Tuning a nanobody against a Spo0A domain

A phenylalanine sits on a helix of the target, an oily ring in a stretch full of charged side chains. The target is a sporulation initiation factor Spo0A C-terminal domain-containing protein from Eubacteriales, and the binder is a 116-residue nanobody. Every structure and binding outcome here is a computed prediction, not a laboratory measurement.

Target sequence, possibly a single domain: MSTVSNRAINDYLSEVGIYHSSRAYEFLLIGIRAILDGAVDRYRAGAIYDYVANQAGVKSDQVDRAIRQAIRKTASPISNKEFLIRAADELKFTADANAFLFAGPSESSG

Starting nanobody: QVQLQESGGGLVQPGGSLRLSCAASGDVLSIVGIGWYRQSPGKQRELVATITWFSITNHVYSVKGRFTISRENAKNAWYLQMNSLKPEDTGVYYCHAYLSDVPGSWGQGTQVTVSS

The two are predicted to dock like this:
């Protein structure tokens, strides 16, 4: 299980302009959690939507449409799959920020 | 693969301002986030600020209220606005592109010198 908390996911969604009042909020939380935990193949959008739909008790096309509508309100012109993958990656990056500080000292390259 | 180019460094008096730019080319959609780092003589490279693709920012305490990291919308450019500069801010400033599951890319650096 990933070290990224559900609170961190919630805070992330709020910062990109997706709030608890959005129909897509629960879909995004479930989908991002699933990618972080490795519960789905992150490179197959249908697998992500099927997982979310099953957890939320809705149809996969409802998940797709709701997420697309929510993403249009953000500053990024990317697909639903790309948004989900990026959100998971950004949450991991934020959680690991100090680890990356020293990952690439280029003393040998000057 | 991502290439980065810093610019905007220079010589400035204490209390002055500079705006650093980081321009990215190549596979820029693979960028998860950008970090600004600095290296003073005789010290290790240290984080200054980070910004994610969706513009979530973080700054280290030593620069809070003085430096602001930002991203130019619809462009492959990031900035570090540096205000109220102090001699201890002197160093080479680098931008770093964080990439998913692969080593990130570093720019070549730009010198910032704060001196009377």
């Amino acid at each position: 299980m990933s070290t990224v908390s559900n609170r961190a996911i919630n805070d992330y969604l709020s910062e990109v302009g997706i709030y608890h009042s959005s129909r897509a909020y629960e879909f995004l939380l479930i989908g991002i959690r699933a990618i972080l935990d490795g519960a789905v193949d992150r490179y197959r959008a249908g697998a992500i939507y099927d997982y979310v739909a099953n957890q939320a008790g809705v149809k996969s096309d409802q998940v797709d449409r709701a997420i697309r509508q929510a993403i249009r309100k953000t500053a990024s012109p990317i697909s639903n799959k790309e948004f989900l993958i990026r959100a998971a990656d950004e949450l991991k990056f934020t959680a690991d920020a100090n680890a990356f500080l020293f990952a690439g000292p280029s003393e040998s390259s000057g | 693969q991502v290439q980065l180019q810093e610019s905007g460094g220079g010589l400035v008096q204490p209390g002055g301002s500079l705006r650093l730019s980081c321009a990215a080319s190549g596979d820029v959609l693979s960028i998860v986030g950008i970090g600004w780092y600095r290296q003073s003589p005789g010290k290790q490279r240290e984080l200054v600020a980070t910004i994610t693709w969706f513009s979530i920012t973080n700054h280290v305490y030593s620069v809070k209220g003085r430096f602001t990291i930002s991203r130019e919308n619809a462009k492959n450019a990031w900035y570090l606005q540096m205000n109220s500069l102090k001699p201890e801010d002197t160093g080479v400033y680098y931008c770093h592109a964080y990439l998913s599951d692969v080593p990130g890319s570093w720019g070549q650096g730009t010198q910032v010198t704060v001196s009377s």

Numbering runs sequentially along each chain. The phenylalanine is target F93, and the nanobody's binding loops, CDR1 to CDR3, initially settle around it and target R86, D89 and E90. Each step mutates the baseline, meaning the best nanobody so far.

What does S30→D do in CDR1? It is predicted to weaken binding and is dropped. The serine only grazes target R86. Aspartate might seem a natural partner for that arginine, but the variant has no reliable placement, and the contacts do not say why.

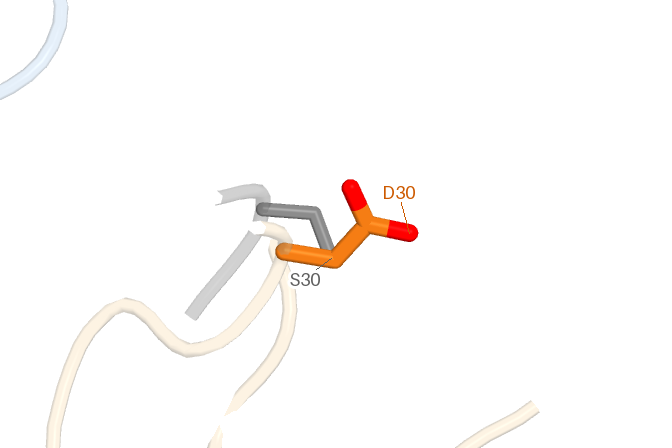
S30→D, with the old side chain gray and the new one orange; target residues, blue in close-ups, are too distant to appear. The close-ups each come from a single predicted structure, whose polar contacts are dashed; the description keeps to bonds found in a majority of the models.

How do T52→V and F54→H in CDR2 fare alongside S100→R in CDR3? The trio outperforms the start in silico and becomes the baseline. Valine gives up threonine's hydrogen bond to target E90 but still rests against E90 and F93. Binder F54 lies among target Y12, V16, S76, I78, F83 and E90. Histidine keeps part of that packing and the backbone bond to E90, while adding side-chain hydrogen bonds to Y12 and E90.

Binder R100 trades serine's hydrogen bond to target D89 for salt bridges with E82 and D89, despite the like charge of target R86 nearby. The new polar pairings plausibly help, but no mutation can be credited alone.

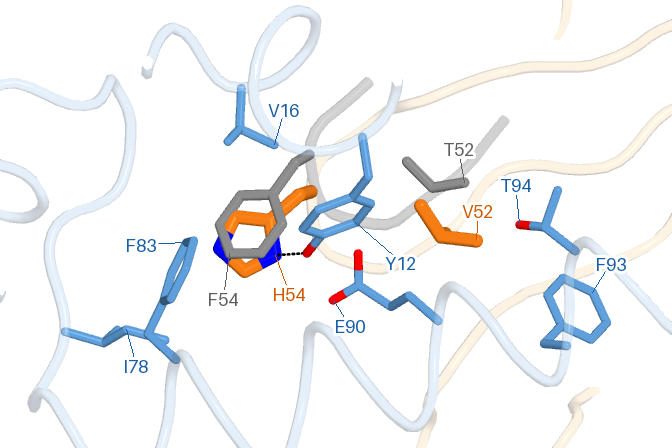
F54→H and T52→V among target Y12, V16, E90 and F93.

What about H54→Q? Binding is predicted to weaken sharply, so histidine stays. Glutamine can also form hydrogen bonds, yet the variant finds no dependable fit. The site may need a compact ring that bonds to target Y12 and E90 while lying against V16 and R86.

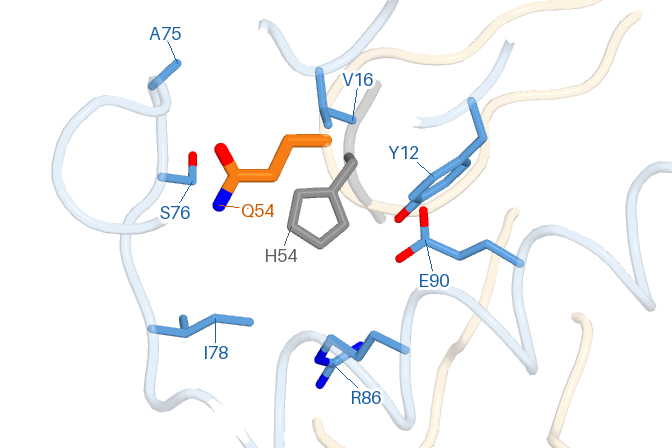
H54→Q, overlaid on the earlier pose, with target Y12, V16, R86 and E90.

Does I56→L in CDR2 matter? It is expected to hurt badly and is discarded. Isoleucine leans on target Y12 and E15, whereas the leucine variant cannot be placed with confidence. The two are the same size, which suggests that branching matters here.

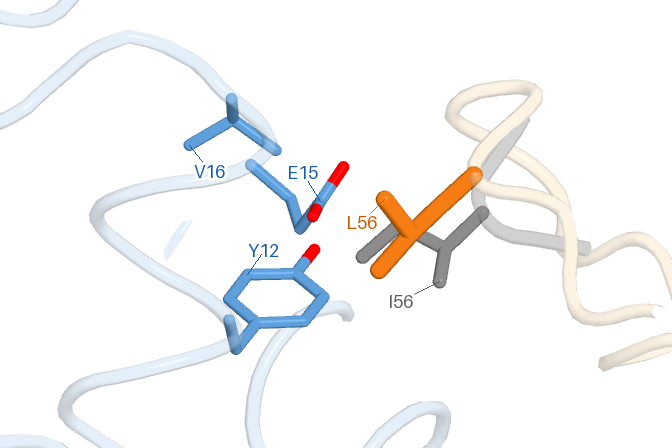
I56→L beside target Y12, E15 and V16.

What happens with Y98→R in CDR3? It is predicted to strengthen binding and joins the baseline. Tyrosine rests against target F93. Arginine preserves that contact and adds a salt bridge to target D96, the likely source of the gain. Its long stem and charged tip suit a spot where a ring neighbours an acid.

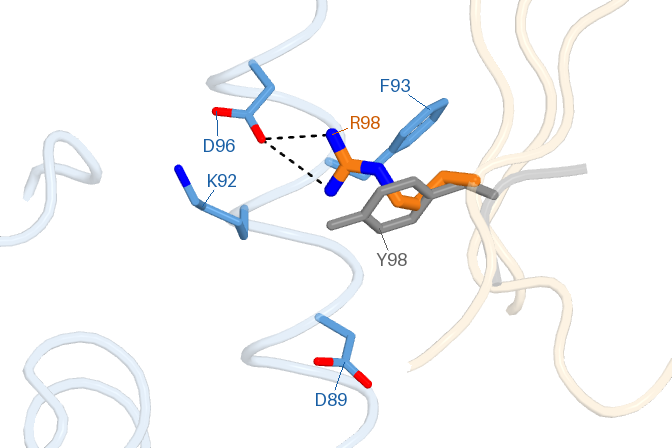
Y98→R with target D89, K92, F93 and D96.

And R98→W at the same position? It underperforms in silico, leaving arginine in place. Tryptophan touches both target F93 and D96 but cannot form the salt bridge, so a larger ring seems a poor exchange for the charge.

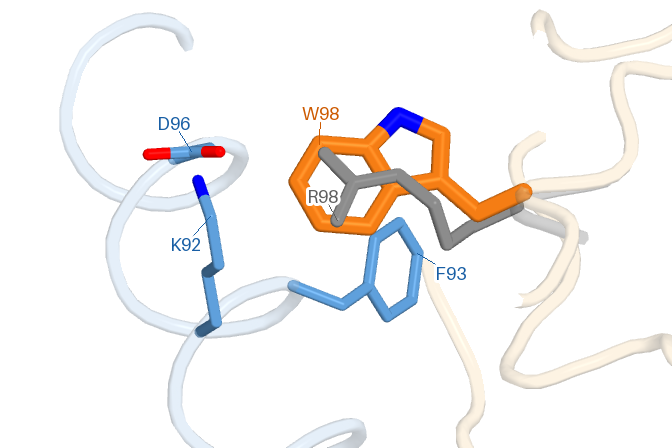
R98→W with target K92, F93 and D96.

What comes of G33→A, H54→N and D101→N, one in each loop? This variant is far less likely to bind, by the model, and is set aside. In the baseline, G33 brushes target F93, H54 bonds to target Y12 and E90, and D101 bonds to target Y43. The variant's position is uncertain. Losing histidine is a reasonable suspect, given the glutamine result, but the effects cannot be separated.

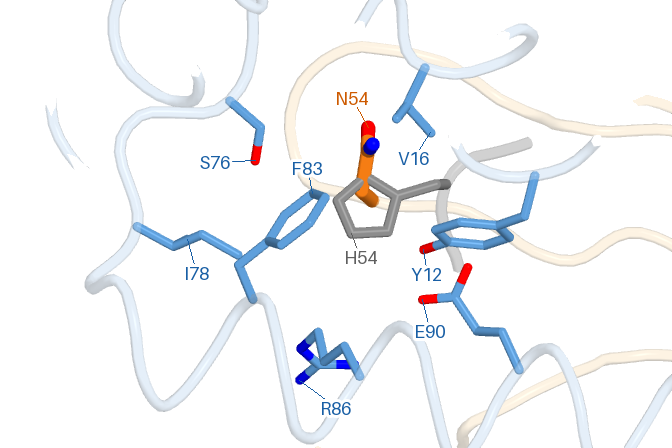
H54→N, overlaid on the earlier pose, with target Y12, V16, R86 and E90.

How do W53→F and N58→A in CDR2 combine with D101→G? They are expected to hurt greatly, and none is kept. Binder W53 lies against target R86 and E90, while N58 skims target T94. Shrinking the ring and removing the side chain that bonds to target Y43 could both be costly, but no trustworthy complex emerges to settle it.

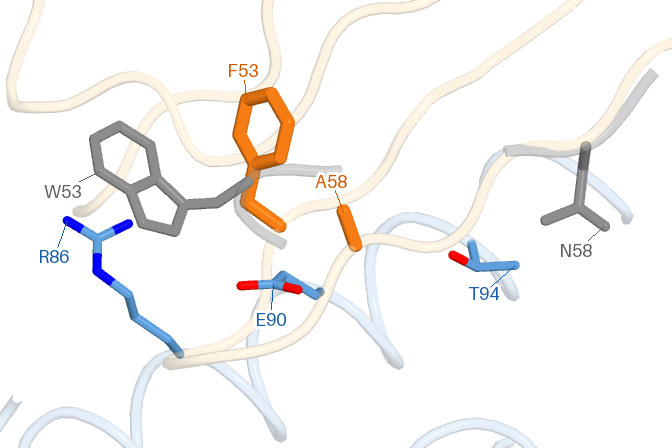
W53→F and N58→A, overlaid on the earlier pose, with target R86, E90 and T94.

What does T50→K do in CDR2? Predicted binding weakens steeply, so threonine remains. It sits against target F93, and the lysine variant has no settled position. A long, charged side chain may fit poorly on this side of the ring.

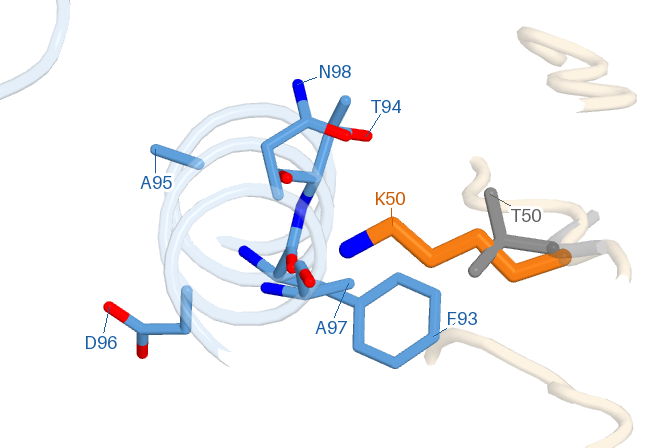
T50→K, overlaid on the earlier pose, near target F93, T94 and D96.

What about G33→L with P103→H and G104→Y in CDR3? The set underperforms heavily in silico and is dropped. Binder P103 and G104 have no lasting target contact, and G33 only just reaches target F93. Leucine might crowd that ring, or the other mutations might reshape CDR3, but without a reliable placement the cause stays open.

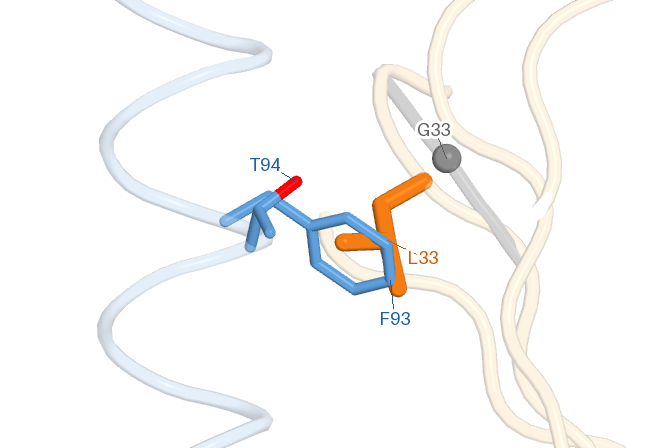
G33→L, overlaid on the earlier pose, beside target F93 and T94.

How does H54→W fare? By the model, it is much less likely to bind, and histidine is retained. The variant yields no convincing complex. Tryptophan has a ring and a hydrogen-bond donor, but is probably too bulky to reproduce histidine's bonds to target Y12 and E90.

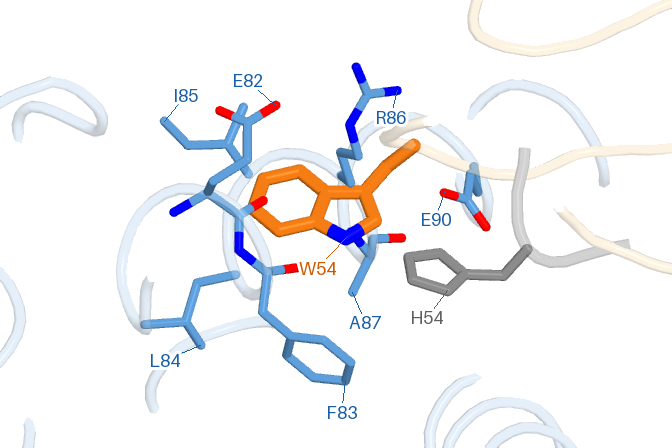
H54→W, overlaid on the earlier pose, with target F83, R86 and E90.

What does G104→F do by itself? It is expected to hurt severely and is not adopted. Glycine has no steady target contact to lose, and the variant's placement is doubtful, so the contacts offer no explanation.

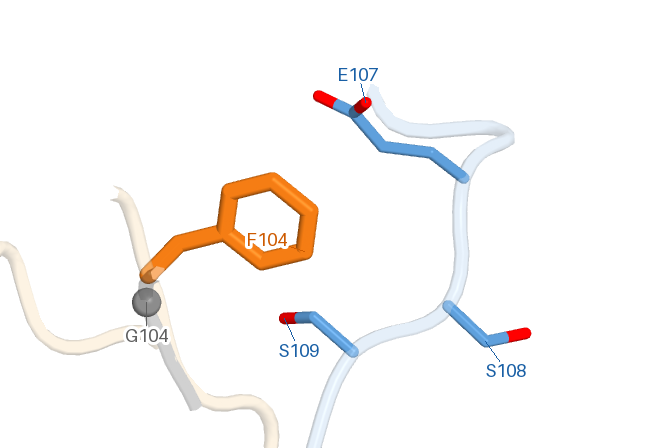
G104→F, overlaid on the earlier pose, near target E107, S108 and S109.

How does I56→L behave now that the baseline carries R98? It again underperforms in silico, though less drastically, and isoleucine stays. Leucine fails to maintain the packing against target Y12 and E15, supporting the idea that shape matters here.

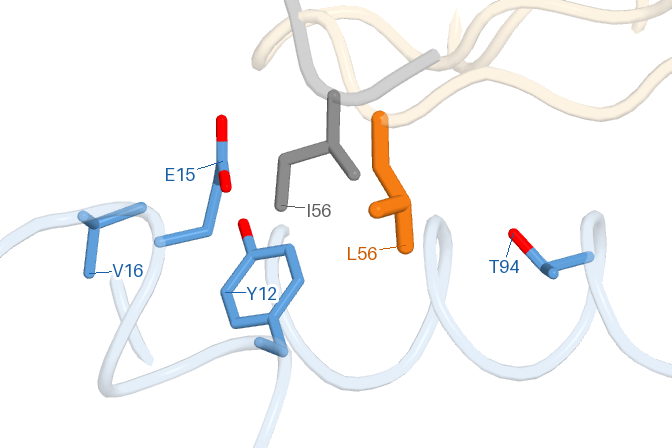
I56→L with target Y12, E15, V16 and T94.

What is the effect of R100→K? It is predicted to weaken binding greatly, so arginine is kept. Arginine bridges target E82 and D89, while the lysine variant lacks a dependable fit. The charge is unchanged, suggesting that arginine's broad, forked tip is what lets it engage both acids.

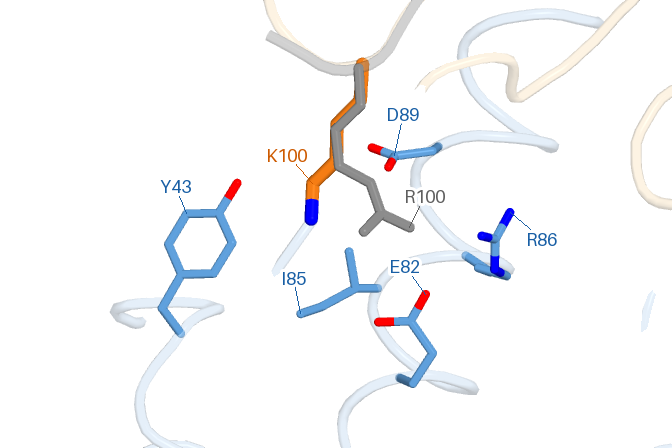
R100→K, overlaid on the earlier pose, with target E82, R86 and D89.

What happens with N58→L? The variant underperforms by a wide margin in silico and is discarded. Asparagine makes only glancing contact with target T94, too little to explain why leucine leaves the complex so uncertain.

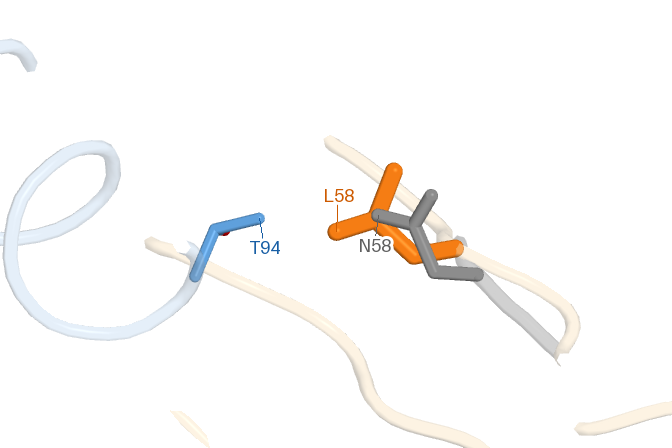
N58→L, overlaid on the earlier pose, beside target T94.

And N58→Q, which lengthens the side chain by one carbon? It too is expected to hurt badly, and asparagine remains. Keeping the amide does not secure a reliable placement, and the faint contact with target T94 again gives no clear reason.

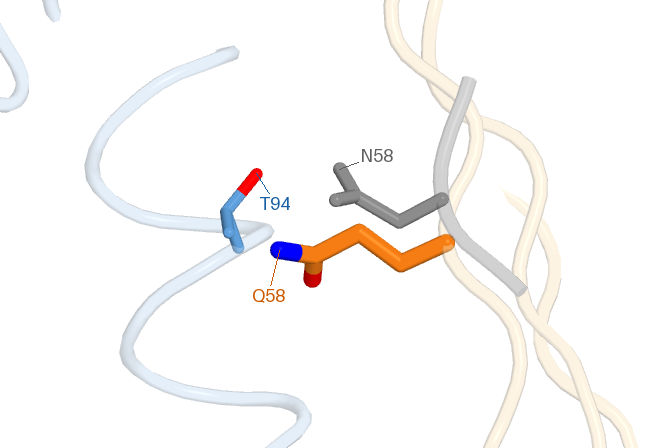
N58→Q beside target T94.

What does G104→D do? It is predicted to strengthen binding greatly and enters the baseline. Neither glycine nor aspartate holds a steady contact with the target, so the contacts do not explain the gain. A small, charged side chain might favor a useful CDR3 shape that phenylalanine does not, but that is conjecture.

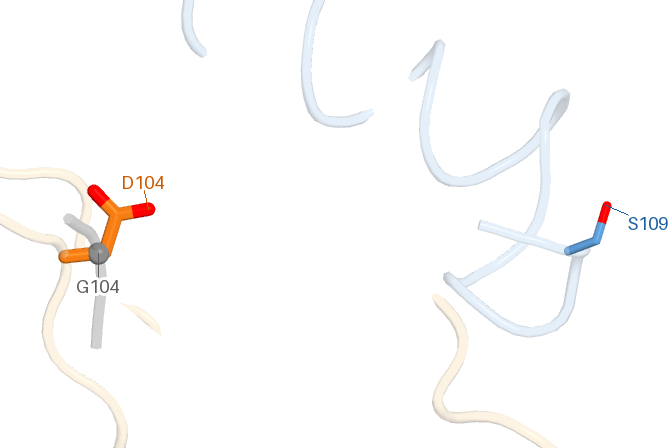
G104→D near target S109.

The best design overall carries T52→V, F54→H, Y98→R, S100→R and G104→D. It far outperforms the start in silico, and its interface is predicted with confidence.

Final nanobody: QVQLQESGGGLVQPGGSLRLSCAASGDVLSIVGIGWYRQSPGKQRELVATIVWHSITNHVYSVKGRFTISRENAKNAWYLQMNSLKPEDTGVYYCHARLRDVPDSWGQGTQVTVSS

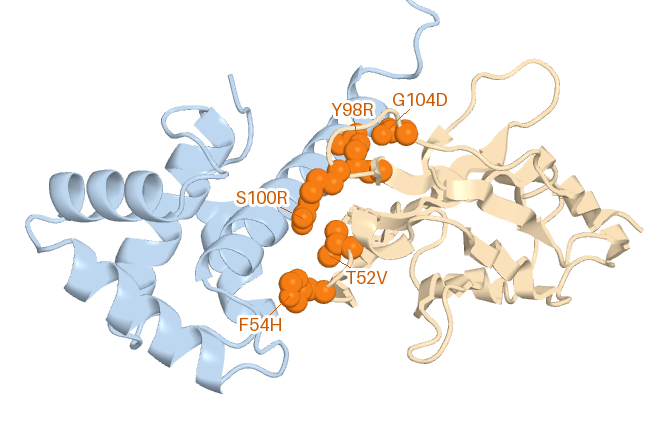
The final complex, with the target pale blue, the binder pale orange and the mutated side chains as orange spheres.

For this target, the predictions favor a binder that surrounds F93 and pairs with the acids along the same helix. Binder T50, V52 and R98 cover the ring, with R98 also reaching target D96 and R100 spanning target E82 and D89. At binder position 54 they favor histidine, a small polar ring that ends up hydrogen-bonded to target Y12, S76 and E90. Around this core, binder W53 rests on target R86 and E90, binder I56 lies against target Y12 and E15, and binder D101 bonds to target Y43. Aspartate is favored at binder position 104, even without a steady partner.

On the binder, the predictions argue against lysine at 50, aspartate at 30, tryptophan at 54 or 98, leucine at 58 and phenylalanine at 104. They also disfavor swaps that look mild, including H54→Q, I56→L, N58→Q and R100→K. This surface appears to care about a side chain's exact shape as well as its charge or polarity.